The nanobody covered one continuous face of its target, a peptidase inhibitor family I36 protein from Streptomycetaceae. This face combined acidic side chains, a greasy patch with aromatic rings, and an exposed strand edge. Structures and binding outcomes alike were computed by a model that judged predicted interfaces; none was measured.

Target sequence: MRIASTARRSLLAGAGAAAALALTAAAPASSAPKESGPDDCYPGWVCFWPEANFGGQMEAYQNPQIHSCDSVPSGTVRSIVNRDDQDWTVSQSWICNGYSKKVASGEVNPDLGDSYGYWK

Starting nanobody sequence: QVQLVESGGGLVQAGGTLKLSCAASGSVSSFIEEAWYRQAPGKQRELVASITSYGDIKYADSVKGRFTISKDNAENTLYLRMNSLKPEDTAVYYCKAREVTGGRMRLYWGQGTQVTVSS

In silico complex, binder last:
């Protein structure tokens, strides 16, 4: 009984090698999040993704200055990163007169909650 | 528009070699950076290697000395030569291109190619 418990404790220490497998699966990849996504948006840019969670092909504008209503890249945006120093507004209206959401300077928004086609 | 298509993935024994290709269709003259990323099951996508239009090359520490990134400008093709493959290199490999022109930036991703390294 005691020897079997010791052997099971040694197998649990060997199952600690299975915990090492869990550590291998979790720690190295999760702790270094320099992957693609919001980090692809450079300082001074406003960056648009057509899908939520920074999905699809990103397009961006460097230091935009003109707040006239315009189409977003690819005709739709679901996630956005604003690393510009100005606030921007996304809208579902082609004249940006409502159905709008503010995107504050510095905002990282993985899901706007709807698709937007325009911005100012 | 630019499309990126990866090829050359497959099943290989540990210690083996593979060469991945990423062919770009469309205009590539404004690419400032191209890269290989990989994503293993249950992990986030991670940088493997990158090359800039100026020829600056970076590697993840886990692949240095084993992997080589290169670009064939005449064929508009990015390569990743993978030597001494290990089971932990098993992942979907993606190519990425960063295009900048006229105050606009676009990131392009390929659809990925599976690399499986058996022990």
């Amino acid at each position: 009984m005691r020897i079997a418990s010791t052997a099971r404790r040694s197998l649990l220490a060997g199952a600690g090698a299975a915990a090492a497998l869990a550590l291998t699966a979790a720690a190295p990849a999760s702790s270094a999040p320099k992957e693609s996504g919001p980090d692809d948006c450079y300082p001074g840019w406003v960056c648009f993704w057509p899908e939520a969670n920074f999905g699809g092909q990103m397009e961006a504008y460097q230091n935009p200055q003109i707040h006239s209503c315009d189409s977003v890249p690819s005709g739709t945006v679901r996630s956005i990163v604003n690393r510009d120093d100005q606030d921007w507004t996304v809208s579902q209206s082609w004249i940006c007169n409502g159905y709008s959401k503010k995107v504050a300077s510095g905002e990282v928004n993985p899901d706007l909650g709807d698709s937007y086609g325009y911005w100012k | 528009q630019v499309q990126l298509v990866e090829s050359g993935g497959g099943l290989v024994q540990a210690g083996g070699t593979l060469k991945l290709s990423c062919a770009a269709s469309g205009s590539v003259s404004s690419f400032i950076e191209e890269a290989w990323y990989r994503q293993a099951p249950g992990k986030q996508r991670e940088l493997v290697a990158s090359i800039t239009s100026y020829g600056d090359i970076k590697y993840a520490d886990s692949v240095k000395g084993r992997f080589t990134i290169s670009k064939d400008n005449a064929e508009n093709t990015l390569y990743l030569r993978m030597n001494s493959l290990k089971p932990e290199d098993t992942a979907v490999y993606y190519c990425k291109a960063r295009e900048v022109t006229g105050g606009r930036m676009r990131l392009y991703w390929g659809q990925g190619t599976q690399v499986t390294v058996s022990s």

Numbering runs sequentially along each chain, so nanobody positions do not follow an antibody scheme. In the starting design, most contacts came from the third binding loop, CDR3. Binder Lys96 and Arg98 formed salt bridges with target Asp40, and Arg98 also reached target Tyr42. Binder Val100, Met105 and Leu107 covered a hydrophobic area including target Trp45 and Met58. Binder Arg106 paired with target Glu59, and Arg104 lay against target Tyr61. Backbone hydrogen bonds tied binder residues 103, 105 and 107 to target Gln62, Ala60 and Met58. Outside the loop, binder Gln44 and Trp109 touched target Glu35 and Ser36.

Binding strength for the Gly103Ser, Arg106His, Leu107Lys variant was predicted to be far lower than for the current lead, here the starting design. Before the changes, CDR3 residue Arg106 paired with target Glu59, while Leu107 packed against target Asp40 and Met58. No dependable placement was predicted afterwards. Lysine probably suited the greasy contact with Met58 poorly, but the three changes were not separated. The lead stayed as it was.

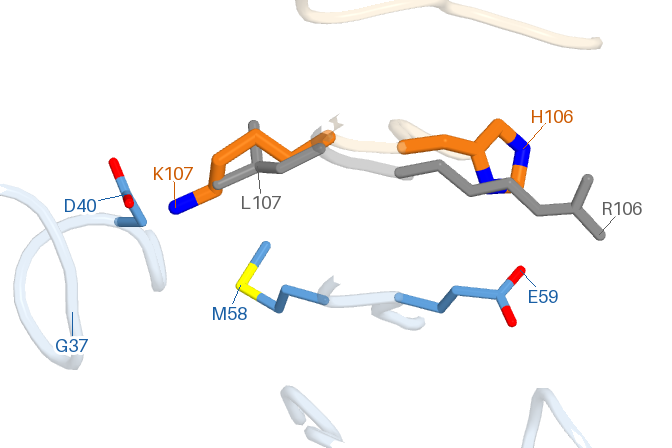
Leu107Lys and Arg106His near target Asp40, Met58 and Glu59, with old side chains gray, new ones orange and target residues blue. Dashes in these pictures mark polar contacts in a single prediction; the text counts only contacts that most of the models share.

Lys96Arg, Gly103Asp, Arg104Lys — predicted call: no difference. In CDR3, Arg96 kept the salt bridge with target Asp40, and Asp103 kept the backbone pairing with target Gln62. Lys104 still lay against target Tyr61 but lost the hydrogen bond that Arg104 had made there. Retained positive charge at position 96 plausibly helped preserve the balance, although the binder also shifted slightly in its seat. None of these changes was carried forward.

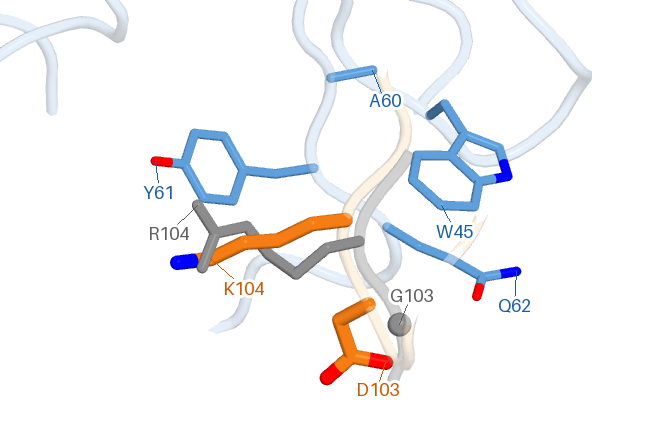
Gly103Asp and Arg104Lys beside target Trp45, Ala60, Tyr61 and Gln62.

The next variant examined Arg98Met with Gly103Pro, and predicted binding to the target was greatly diminished by the pair. Arg98 had been a major CDR3 anchor, with a salt bridge to target Asp40 and contacts with Tyr42; Gly103 had paired through its backbone with target Gln62. Neither set of contacts could be read reliably in the variant. Methionine carries no charge to answer Asp40, a likely part of the loss. The current lead was retained.

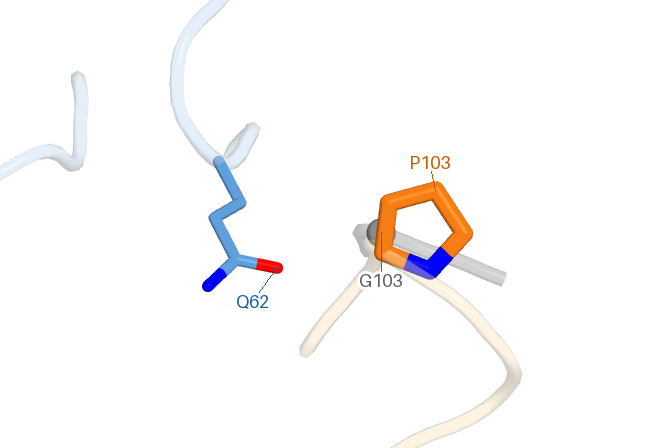
Gly103Pro beside target Gln62.

When Glu33Arg and Leu107Met were introduced into the current lead, predicted binding declined sharply. Glu33, in the first binding loop (CDR1), had only grazed target Tyr42, whereas Leu107 in CDR3 had packed on target Asp40 and Met58. The model found no settled arrangement for either replacement. Glu33Arg reversed a charge, which may have contributed, but the pair left the cause unresolved. Both changes were dropped.

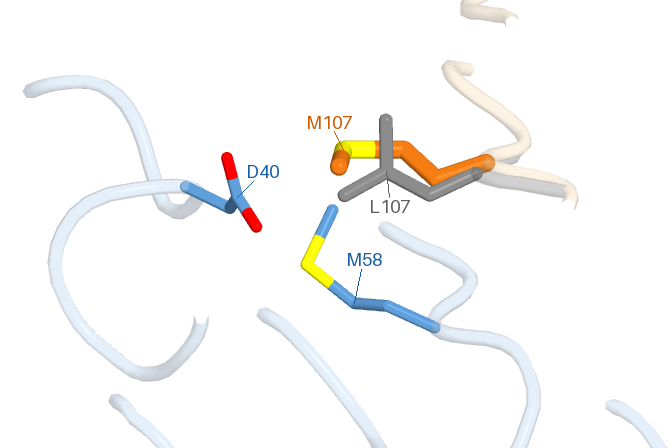
Leu107Met near target Asp40 and Met58.

Binding strength for the Arg98Asn, Arg106Lys variant was predicted to be far lower than for the current lead. These two CDR3 arginines had answered separate acids on the target, Asp40 and Glu59. With both replaced, the predicted interface lost its definition. Asparagine is shorter and uncharged, so it probably could not stand in for Arg98; lysine at 106 kept its charge, and its share of the loss is unknown. The lead did not change.

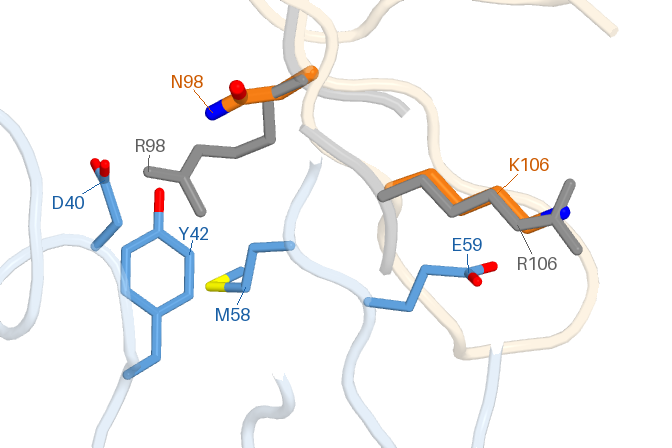
Arg98Asn and Arg106Lys near target Asp40, Tyr42, Met58 and Glu59.

Lys96Tyr, Tyr108Asn — predicted call: far worse. Lys96 had formed a salt bridge with target Asp40, while Tyr108, also in CDR3, had made only marginal contact with target Gln57. Neither replacement was placed with any certainty. Tyrosine lacks the positive charge that had faced Asp40, which offers a plausible partial reason. The earlier residues were kept.

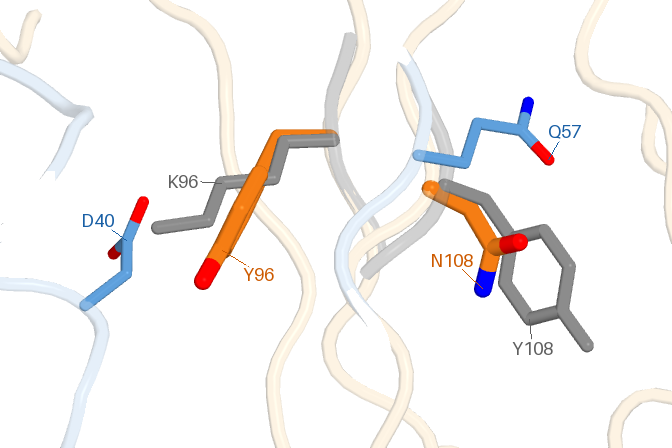
Lys96Tyr and Tyr108Asn near target Asp40 and Gln57.

Arg106Gln and Leu107Phe were then examined together, and predicted binding to the target was strongly diminished by them. Arg106 had paired with target Glu59, and its CDR3 neighbor Leu107 had packed on target Asp40 and Met58. The variant gave no trustworthy contacts at either position. Glutamine is uncharged and could not have restored the salt bridge, though the effect of phenylalanine was not isolated. The lead remained in place.

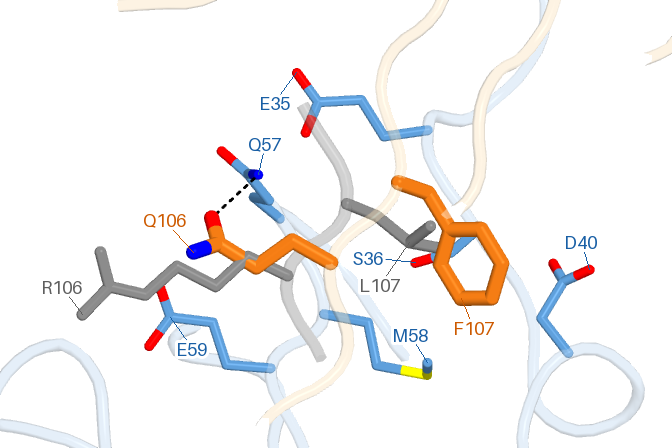
Leu107Phe and Arg106Gln near target Glu35, Ser36, Asp40, Gln57, Met58 and Glu59.

When Arg104Pro and Leu107Lys were introduced into the current lead, predicted binding fell steeply. Arg104 had contacted the ring of target Tyr61 and formed a hydrogen bond with that residue; Leu107 had covered target Met58 and touched Asp40. The model could not settle the altered CDR3 on the target. Lysine again put a charge into a largely hydrophobic contact, a possible contributor alongside the proline. Neither change was kept.

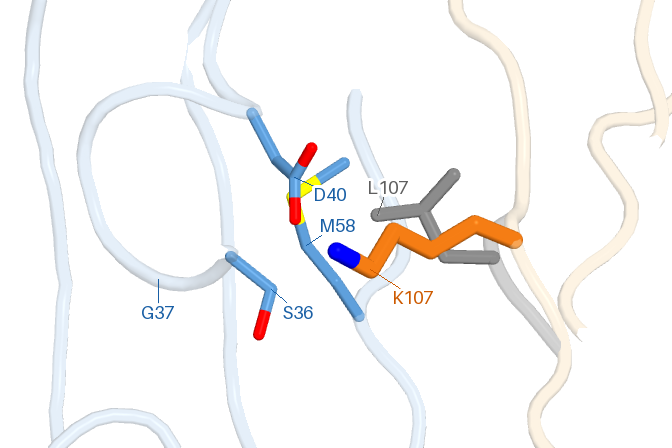
Leu107Lys near target Ser36, Gly37, Asp40 and Met58.

Binding strength for the Tyr54Asp, Leu107Ile variant was predicted to be higher than for the current lead. Position 54, in the second binding loop (CDR2), had no steady target contact before or after. In CDR3, Ile107 kept the packing on target Asp40 and Met58 and the backbone hydrogen bond to Met58. The binder shifted slightly, but the listed contacts at these positions do not explain the gain or divide it between the changes. Asp54 and Ile107 were both carried forward in the new lead.

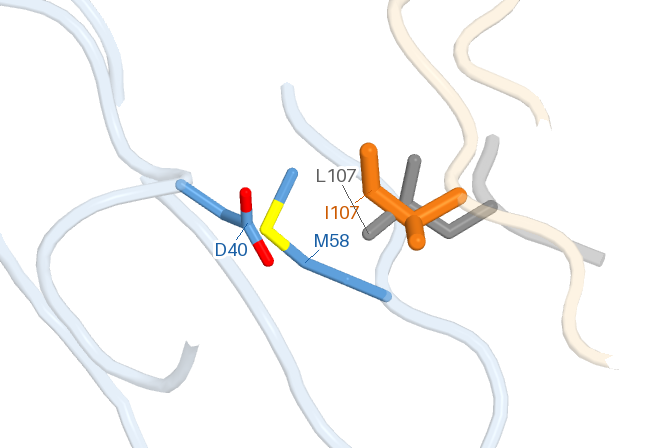
Leu107Ile near target Asp40 and Met58.

Arg98Val, Thr101Asn, Ile107Leu — predicted call: far worse. Arg98 had bridged to target Asp40 and contacted Tyr42, Thr101 had no steady target contact, and Ile107 had packed on Asp40 and Met58. These CDR3 contacts could not be assigned in the variant. Since Leu107 had been present in the starting design, loss of the charged Arg98 seems a more likely contributor than leucine itself, but the test did not separate them. The lead kept Arg98, Thr101 and Ile107.

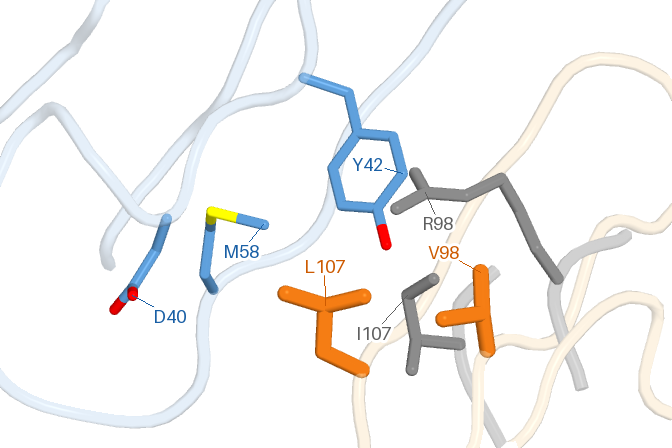
Ile107Leu and Arg98Val near target Asp40, Tyr42 and Met58.

The next variant examined Ser50Tyr, Lys96Arg and Gly103Asp, and predicted binding to the target was enhanced by the combination. Ser50, in CDR2, had made no steady contact; Tyr50 packed on target Ala32, probably because its larger side chain offered more surface. Arg96 preserved the salt bridge with target Asp40, and Asp103 preserved the backbone pairing with Gln62. Elsewhere, binder Glu33 gained a hydrogen bond to the backbone of target Ala32, while Arg104 lost a salt bridge with target Glu59. All three changes joined the lead, with their individual shares unresolved.

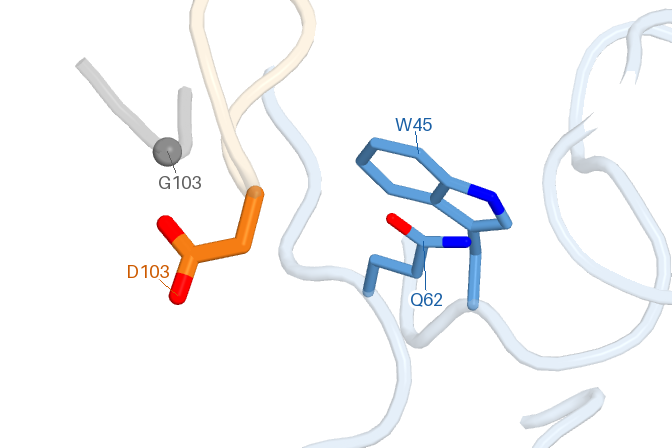
Gly103Asp near target Trp45 and Gln62.

When Arg96Leu and Tyr108Glu were introduced into the current lead, predicted binding declined sharply. Arg96 had held a salt bridge with target Asp40, and Tyr108 had sat at the margin of contact with target Gln57. No firm interface emerged after the CDR3 changes. Leucine cannot form that salt bridge, which may account for some of the loss. Arg96 and Tyr108 stayed in the lead.

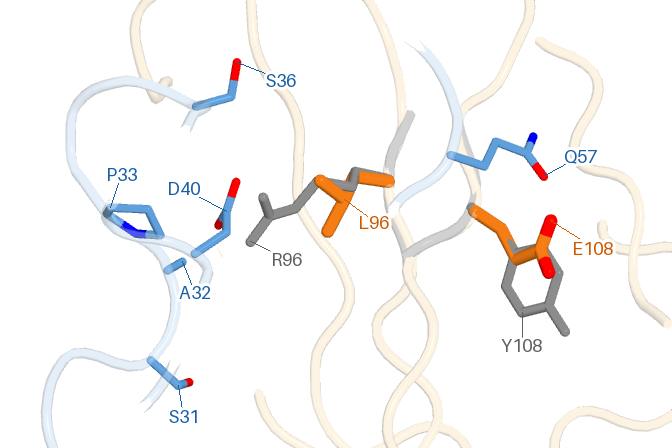
Arg96Leu and Tyr108Glu near target Ser31, Ala32, Pro33, Ser36, Asp40 and Gln57.

Binding strength for the Asp103Leu, Tyr108Val variant was predicted to be far lower than for the current lead, even though its contacts remained readable. Leu103 retained the backbone pairing with target Gln62 and added packing on Gln62 and Pro64; Val108 still only brushed Gln57. The binder shifted, however, and Glu33 lost its contacts with target Ala32 while Tyr37 lost a hydrogen bond to the backbone of Pro33. Those losses may have mattered, but new contacts formed nearby, so the size of the drop is not fully explained. The lead was unchanged.

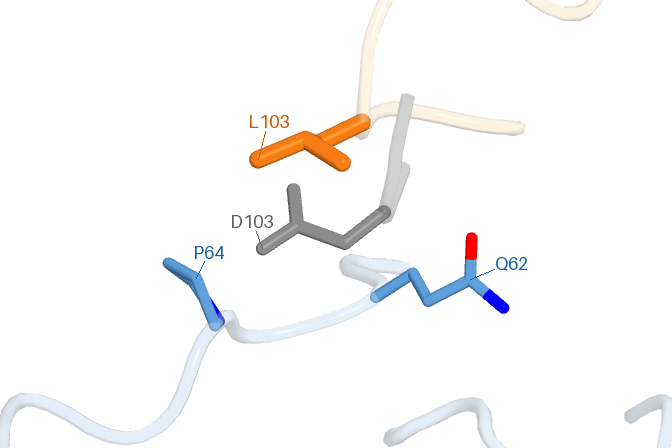
Asp103Leu near target Gln62 and Pro64.

Ile32Pro, Tyr50Phe — predicted call: far worse. CDR1 residue Ile32 had lain close to target Tyr42 with little contact, and CDR2 residue Tyr50 had packed on target Ala32. Neither contact was recovered with confidence. Phenylalanine kept an aromatic ring, so the loss cannot simply be assigned to missing aromatic surface; proline may have disturbed CDR1. Both original residues were retained.

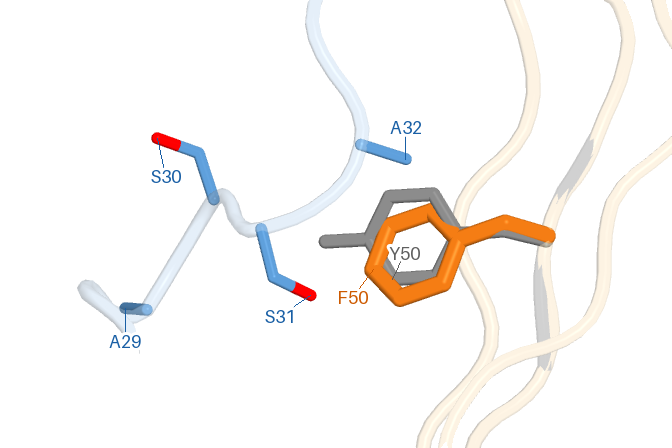
Tyr50Phe near target Ala29, Ser30, Ser31 and Ala32.

Asp103Met, Met105Phe and Ile107Tyr were examined next, and predicted binding to the target was greatly diminished by them. Met105 had been central to the CDR3 interface, packing on target Tyr42, Trp45, Met58 and Ala60, with Asp103 and Ile107 pairing through their backbones on either side. The altered loop had no reliable predicted fit. Two larger aromatic side chains may have crowded this area, though the three changes were inseparable. The lead stood.

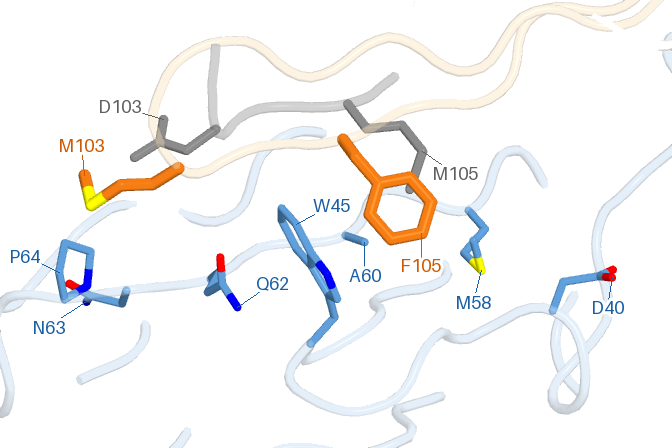
Met105Phe and Asp103Met near target Asp40, Trp45, Met58, Ala60, Gln62, Asn63 and Pro64.

When Arg106His and Ile107Gln were introduced into the current lead, predicted binding dropped heavily. Arg106 had formed a salt bridge with target Glu59, while Ile107 had packed on target Asp40 and Met58. The predicted CDR3 contacts became too uncertain to interpret. Glutamine is more polar than isoleucine and probably suited the Met58 contact less well, but histidine changed at the same time. Neither change advanced.

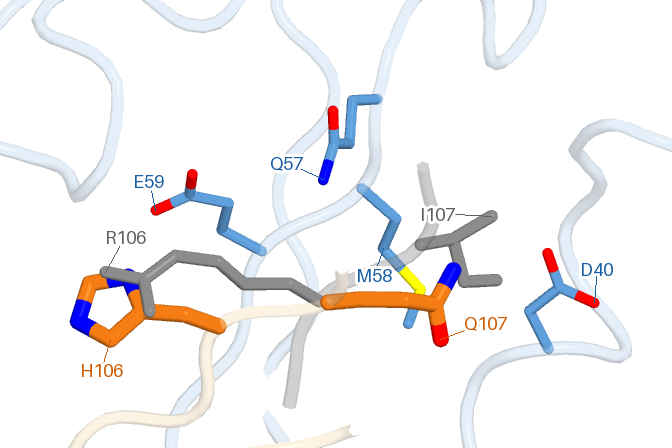
Ile107Gln and Arg106His near target Asp40, Gln57, Met58 and Glu59.

Binding strength for the Arg96Lys, Asp103Asn variant was predicted to be far lower than for the current lead. Lys96 only skimmed target Asp40 and Tyr42, without the salt bridge held by Arg96. Asn103 kept the backbone pairing with target Gln62 and added side-chain packing there. As the binder shifted, contacts from Glu33 to target Ala32 and from Tyr37 to Pro33 were lost. The missing salt bridge may have contributed, but Lys96 had formed one in the starting design, so lysine alone is not a sufficient explanation. The lead kept Arg96 and Asp103.

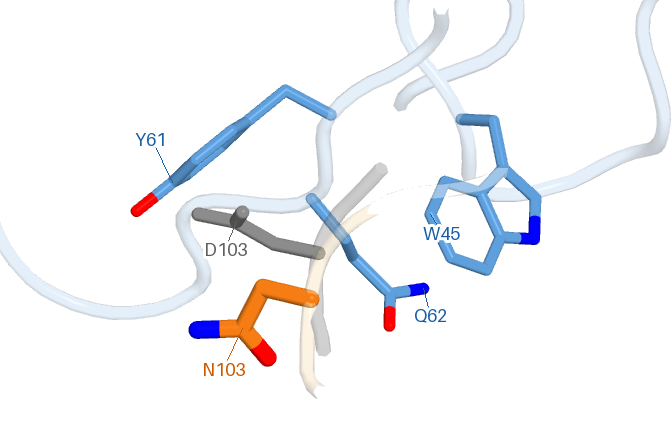
Asp103Asn near target Trp45, Tyr61 and Gln62.

The best design was therefore the lead carrying Ser50Tyr, Tyr54Asp, Lys96Arg, Gly103Asp and Leu107Ile. Its predicted binding was far stronger than that of the starting nanobody.

Best nanobody sequence: QVQLVESGGGLVQAGGTLKLSCAASGSVSSFIEEAWYRQAPGKQRELVAYITSDGDIKYADSVKGRFTISKDNAENTLYLRMNSLKPEDTAVYYCRAREVTGDRMRIYWGQGTQVTVSS

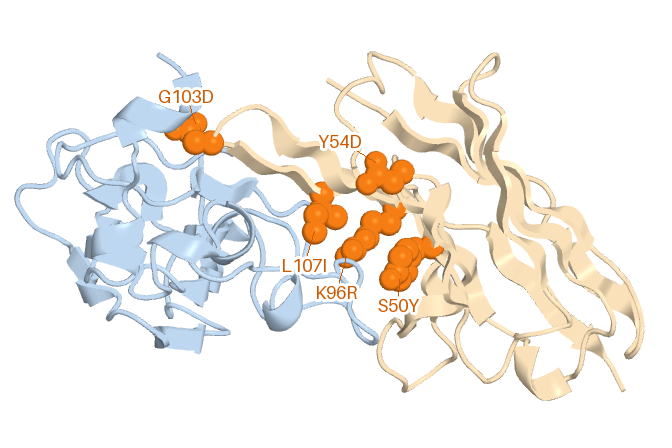
The whole final complex, with the target pale blue, the binder pale orange and the side chains that differ from the start shown as orange spheres.

For this target, the predictions favored a CDR3 that matched charge at its acids and stayed hydrophobic between them. Arg98 served target Asp40 and Tyr42, and every variant replacing it with an uncharged residue fell sharply, always alongside other changes. Position 96 favored a positive charge facing Asp40: lysine and arginine both worked in some settings, but arginine was the choice in the best design. Arg106 suited target Glu59; histidine, glutamine and lysine appeared only in losing combinations.

At position 107, a compact hydrophobic residue was favored against target Met58. Isoleucine was carried in the best design and leucine served the start, whereas lysine, glutamine, methionine, phenylalanine and tyrosine all accompanied large losses. Met105 covered the neighboring greasy patch and was best left alone, although its replacement was never tested singly. Position 103 accepted glycine or aspartate while pairing through its backbone with Gln62; that pairing alone did not secure strong predicted binding. Tyr50 offered useful packing on Ala32.

The predictions advised caution with proline at positions 32, 103 and 104, and with changes at Tyr108 despite its slight contact. Because every variant combined changes, these remain preferences to test one at a time, not established rules of binding.